The target is a Cro/C1-type HTH DNA-binding domain-containing protein from Deinococcus.

Target sequence: MTTGGGKYTARVTFRELLETRGLSAYRVATEGRGTVSRNAVYALARGEVDRVDLGTLGKLADVLERLTGDRVTVGDLLTLERTP

Starting minibinder: SEEERERKRIVRRARRRMLAVVENPNSSAKEVKRAFRKYRKTVREYGDPNLSARDMFHLLFDRVYMSIKDPKEQEKIANRFDKLSPFVLALIAQ

Predicted starting complex, target first:
Amino acid sequence: MTTGGGKYTARVTFRELLETRGLSAYRVATEGRGTVSRNAVYALARGEVDRVDLGTLGKLADVLERLTGDRVTVGDLLTLERTP
Amino acid sequence: SEEERERKRIVRRARRRMLAVVENPNSSAKEVKRAFRKYRKTVREYGDPNLSARDMFHLLFDRVYMSIKDPKEQEKIANRFDKLSPFVLALIAQ
């Protein structure tokens, strides 16, 4: 039985998306030059960030759609994990 | 399996050798090209035979760049890889 007092954490899942799609962060950073910085792309690829600007997510999604041909959702880039 | 672990070890060792050549500022474009050809051969034989040379080189960069936390060292390695990328990929395409 789950309690009602579980704790949620948010996590960036960009690394998992890269691995699933067979993409390098290098390609994403190169394609996104001028709109998303290399440092931002690699910080997200490490996955140890506490914040992400909404504008950054949109620009990153644009880059990813150009590279893959697939629509990108927020669920591709972020998840909520619950611990009881 | 033990065979799968051995294949991964072989590829990892080859990757380490390749990175040593790239990170050495005295390595010539010819030396980097030769090292990358050996690395690509190893990946094709023991790893993923369908991975493109371009993606192999980009994944090398990802591994090194993500392991560096000092911004000055990150800039150095990024500049090194940017200088080598056209040489490596253009020369291998011949």

All structures and binding outcomes described here were computed, not measured.

The first mutant combined Y65->W in the binder's helix 3 with Q74->I in helix 4. The starting design could not be placed reliably on the target, so neither old residue had assignable contacts. The mutant ranked lower and likewise lacked a settled pose, leaving no structural explanation.

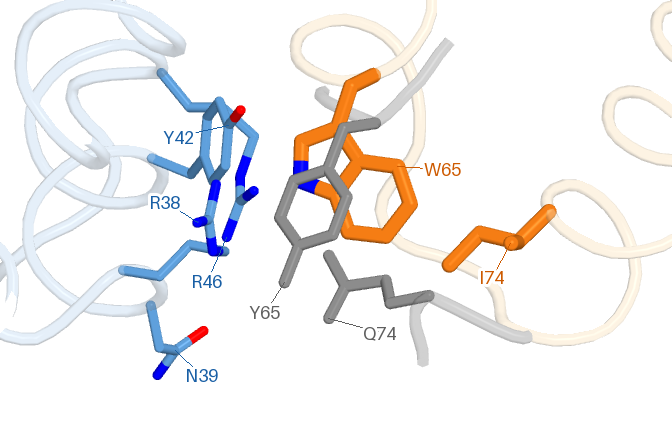
Y65->W and Q74->I near target R38, N39, Y42 and R46, with old side chains in gray, new ones in orange and target residues in blue. Only one of the repeated predictions is pictured each time, with dashes for its possible hydrogen bonds; some don't hold up in repeat predictions, and the text doesn't count them.

H58->N replaced a helix 3 histidine, also without known contacts, with a smaller polar amide. Predicted binding was weaker than for the starting design, and the binder's placement remained uncertain.

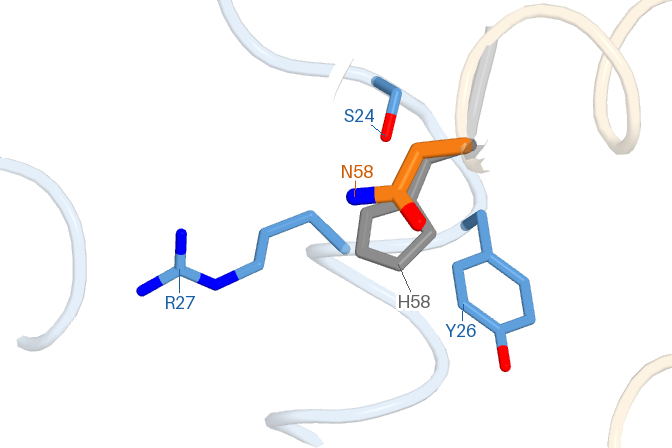
H58->N near target S24, Y26 and R27.

D62->K and Y65->D reversed one charge on helix 3 and introduced another, again at positions with no established partners. This mutant was predicted to bind worse. No dependable pose emerged, and the effects of the mutations could not be separated.

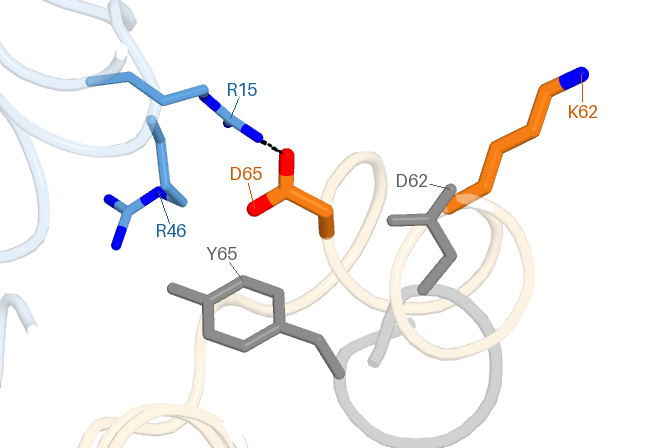
D62->K and Y65->D with target R15 and R46, the old binder laid onto the new pose.

Y65->L exchanged the same tyrosine for a smaller, aliphatic side chain. The mutant was predicted to bind better and became the running best. The complex now had a well-defined pose, with L65 resting against target Y26 and Y42. Leucine probably fitted between these rings in a way that bulkier or charged residues did not.

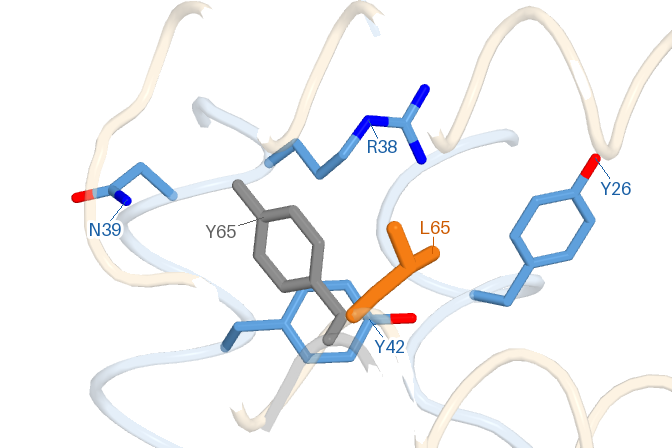
Y65->L with target Y26, R38, N39 and Y42.

F61->Y and D62->G were made together in helix 3. F61 had lain against target Y26. D62 had touched target S24, A25 and Y42, hydrogen bonding to Y42 and to the backbone of A25 and Y26. The mutant ranked lower, and its pose became uncertain. Losing the aspartate's hydrogen bonds was a plausible cause, although the hydroxyl added at position 61 may have contributed.

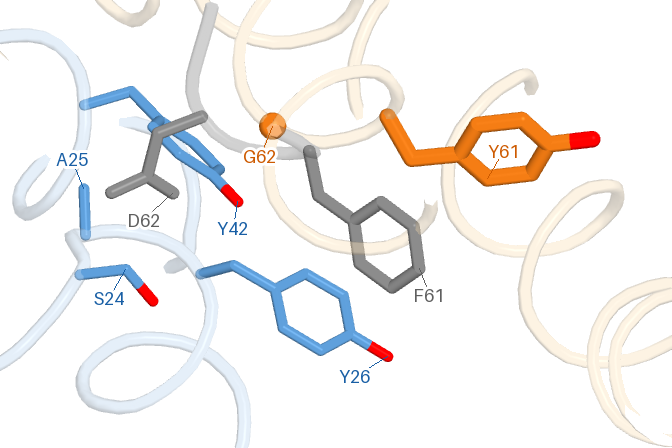
F61->Y and D62->G with target S24, A25, Y26 and Y42.

H58->G removed a side chain that, in the running best, leaned on target Y26. Predicted binding was stronger, and the mutation was kept. G58 only grazed target S24 and Y26, while binder K8 came near the like-charged target R21. These contacts did not explain the gain. Removing the side chain may have let helix 3 settle more comfortably, which asparagine, tried before there was a defined pose, need not have allowed.

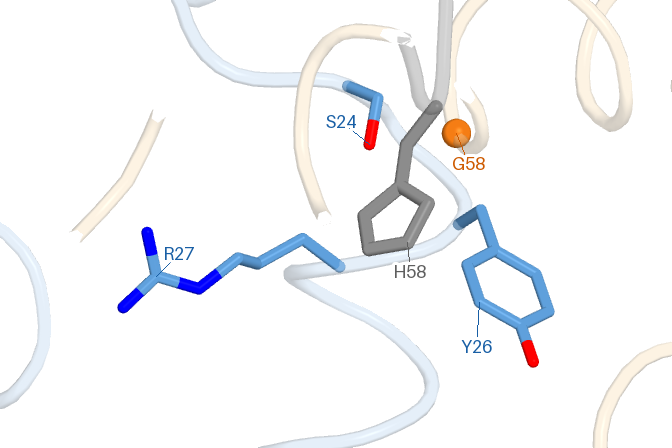
H58->G with target S24, Y26 and R27.

E75->W put a large aromatic residue in place of a helix 4 glutamate that formed a salt bridge with target R38. The mutant was far less likely to bind, by the model, and could no longer be placed with confidence. The charge pair probably helped to hold helix 4 in position, and an indole could not replace it.

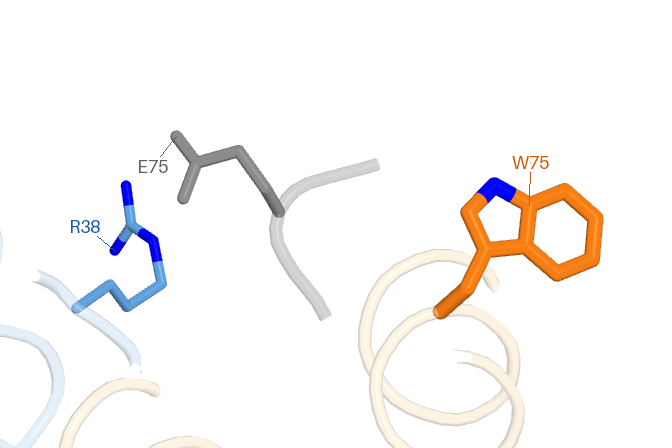
E75->W with target R38, the mutant laid onto the earlier design's pose.

F61->W enlarged the helix 3 ring that lay against target Y26. The mutant was predicted to bind worse. W61 still met Y26, but binder D82 lost its salt bridge with target R38. Binder K8 left target R21 and, along with V11, touched target T20, while binder V43 reached target G22. The larger ring apparently shifted the binder, and the new peripheral contacts did not compensate.

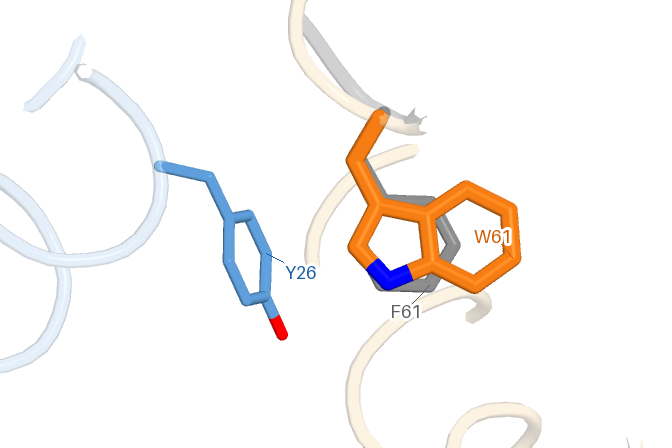
F61->W with target Y26.

D62->E lengthened by one methylene the aspartate that hydrogen bonded to target Y42 and the backbone of A25 and Y26. Predicted binding was much weaker, with no reliable pose. Since the charge was unchanged, geometry was the likely cause. Backbone amides at the start of a helix, where target A25 and Y26 lie, offer a carboxylate a precisely placed site, and glutamate may have overreached it.

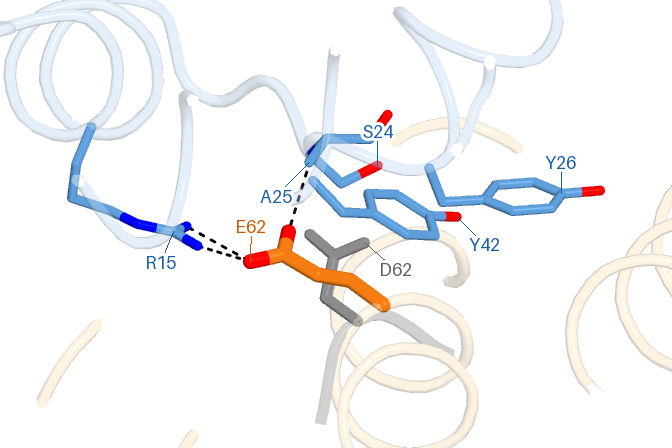
D62->E with target R15, S24, A25, Y26 and Y42.

E23->K in helix 1 was paired with D55->L in helix 3. Binder E23 had made no lasting contact, and D55 had only brushed target S24. The mutant ranked far higher and became the running best, carrying both mutations forward. K23 likewise had no consistent partner, whereas L55 lay along the target loop of G22, L23 and S24. Binder K8 moved away from target R21, binder R15 lost its hydrogen bond to the backbone of target L23, and binder Q74 stopped touching target Y42. Leucine covering the loop, without the cost of burying a charge, was the likelier source of the gain, but neither mutation was tested alone.

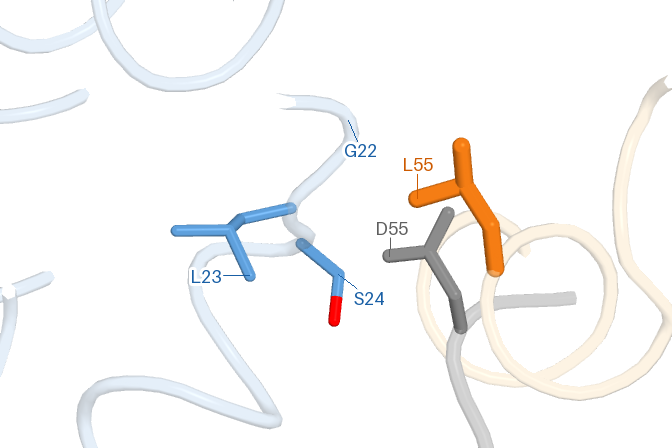
D55->L with target G22, L23 and S24.

N26->K altered a binder loop residue with no regular partner, and the accompanying S85->Y altered a helix 4 serine at the fringe of target Y26. Predicted binding was essentially unchanged, and the running best stood. Binder K26 found no partner either, while Y85 packed against target Y26 and binder M66 reached target A45. The added contact brought no evident net benefit.

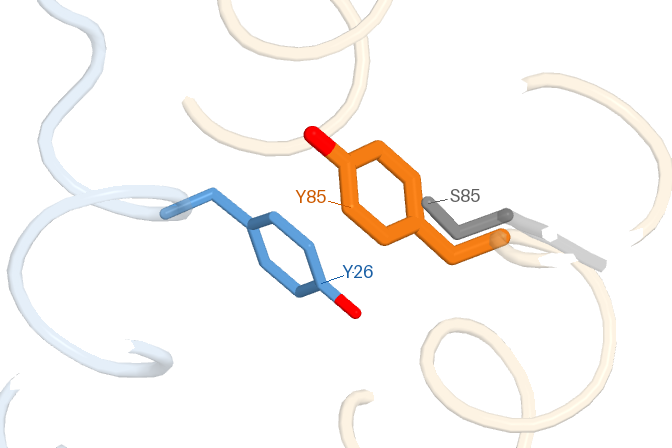
S85->Y with target Y26.

L65->Y restored the original tyrosine in place of the leucine touching target Y26 and Y42. The mutant ranked lower. Y65 kept Y42 but met target R38 instead of Y26, and binder F61 gained contact with Y42. Binder K69 lost its salt bridge with target E48 and its backbone hydrogen bond to target N39, and the backbone hydrogen bond from binder M66 to target R46 also disappeared. The ring seemed to displace the end of helix 3 and the following loop.

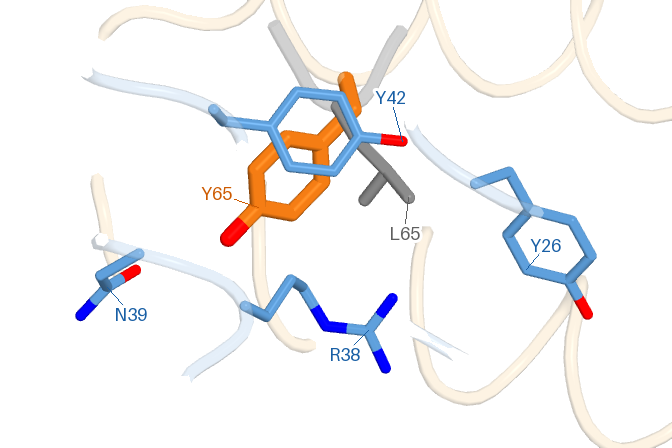
L65->Y with target Y26, R38, N39 and Y42.

R54->Q neutralized a helix 3 arginine that lay against target R27 despite their like charges. The mutant ranked about level with the running best and was not adopted. Q54 kept the packing and added a hydrogen bond to R27, and binder M66 touched target A45. The arginine pair may have cost little, since water screens exposed charges.

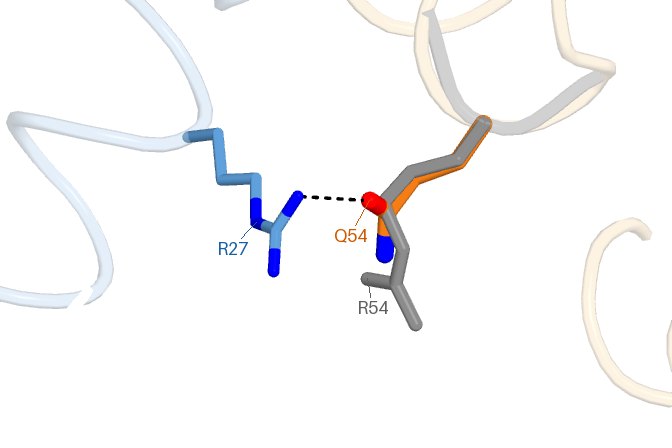
R54->Q with target R27.

M66->K placed a positive charge in helix 3, where methionine had packed against target Y42 and R46 and made a backbone hydrogen bond to R46. The mutant was predicted to bind far worse and had no dependable pose. The site probably needed a nonpolar side chain, and the nearby target arginines may also have repelled lysine.

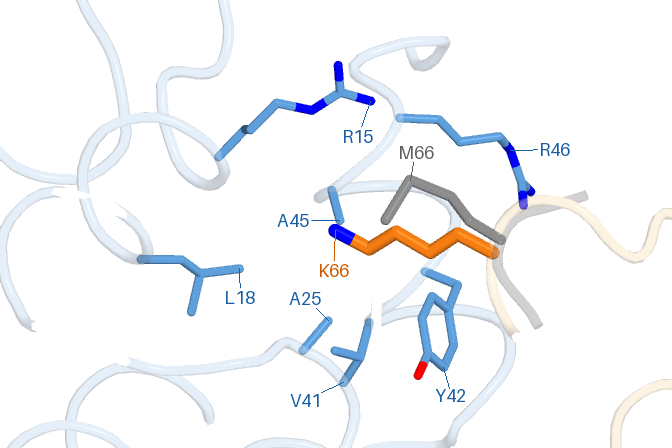
M66->K with target R15, L18, A25, V41, Y42, A45 and R46, the mutant laid onto the earlier design's pose.

R54->Y and M66->E changed both the arginine beside target R27 and the methionine against target Y42 and R46. Predicted binding was much weaker. Yet Y54 still touched R27, and E66 retained methionine's contacts and added a salt bridge with target R15. The binder's own R15 touched target G22 and hydrogen bonded to the backbone of target E19 and T20, while binder Q74 lost a hydrogen bond to target N39. Taken with the lysine result, this suggested that either charge was costly to bury at position 66, though Y54 could have shared responsibility.

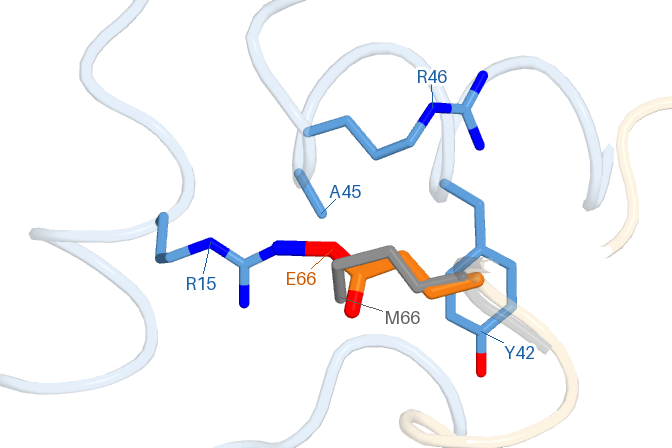
M66->E with target R15, Y42, A45 and R46.

A78->Y and F81->W added bulk to helix 4, where A78 had sat against target R38 and F81 had skimmed target Y26. The mutant ranked far lower. Y78 touched target Y26 and R38 and hydrogen bonded to T30, while W81 had no persistent contact. Binder M66 reached target A45, but L65 lost target Y26, and K69 and P71 lost their hold on target N39. The added bulk may have wedged the surfaces apart, though neither mutation could be singled out.

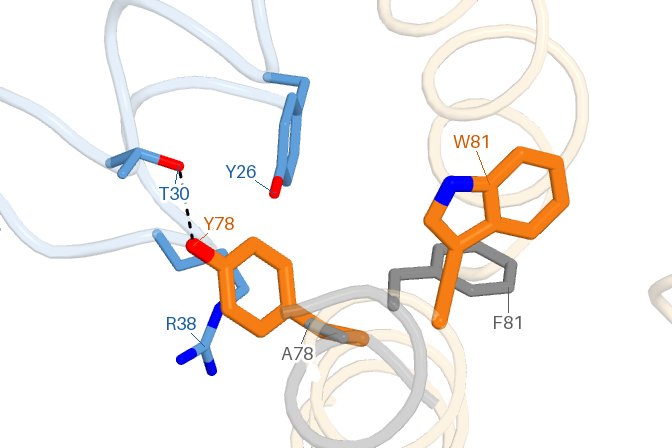
A78->Y and F81->W with target Y26, T30 and R38.

L65->W put an indole where leucine met target Y26 and Y42. The mutant was less likely to bind, by the model. Like tyrosine, W65 packed against target R38 and Y42. Binder F57 gained target Y26 and binder F61 gained R38 and Y42, but K69 lost its links to target N39 and E48, and P71 left N39. Again, a large ring appeared to disturb the neighboring loop.

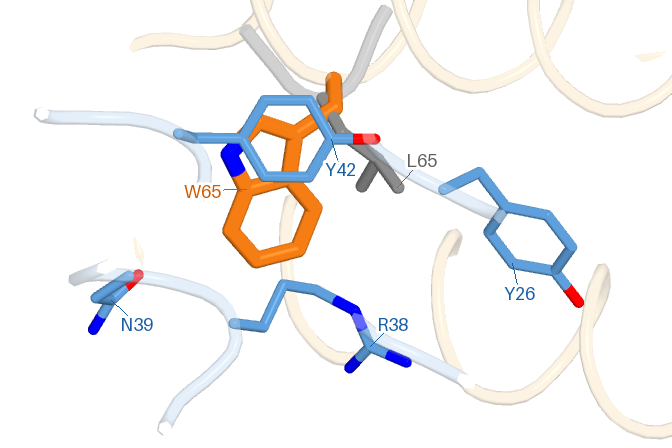
L65->W with target Y26, R38, N39 and Y42.

The best design overall carried E23->K, D55->L, H58->G and Y65->L. It ranked far above the starting design and had a confidently predicted interface.

Final sequence: SEEERERKRIVRRARRRMLAVVKNPNSSAKEVKRAFRKYRKTVREYGDPNLSARLMFGLLFDRVLMSIKDPKEQEKIANRFDKLSPFVLALIAQ

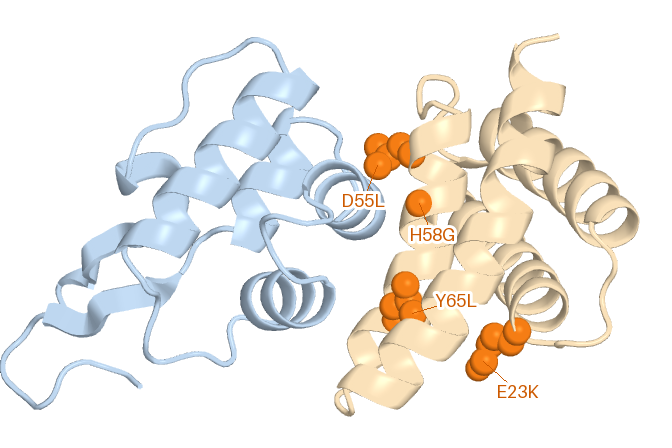
The final complex, with the target in pale blue, the binder in pale orange and side chains that differ from the start as orange spheres.

The predictions favored a binder whose helix 3 fitted closely around target Y26 and Y42. They preferred leucine at binder position 65, phenylalanine over tryptophan at 61, methionine at 66 and glycine over histidine at 58. Aspartate at 62 supplied hydrogen bonds to the target backbone and Y42, and even glutamate was a poor substitute. Leucine at 55, covering the target's G22 to S24 loop, was probably valuable, while position 54 accepted arginine or glutamine.

Around this core, the favored design paired binder E75 with target R38, D82 with target R33 and R38, and K69 with target E48, while K69, P71 and Q74 held target N39. Of these, the clearest evidence supported keeping the acid at 75. The predictions argued against large rings at 65, charge at 66 and joint enlargement of 78 and 81, and they gave little reward to new contacts that displaced existing ones.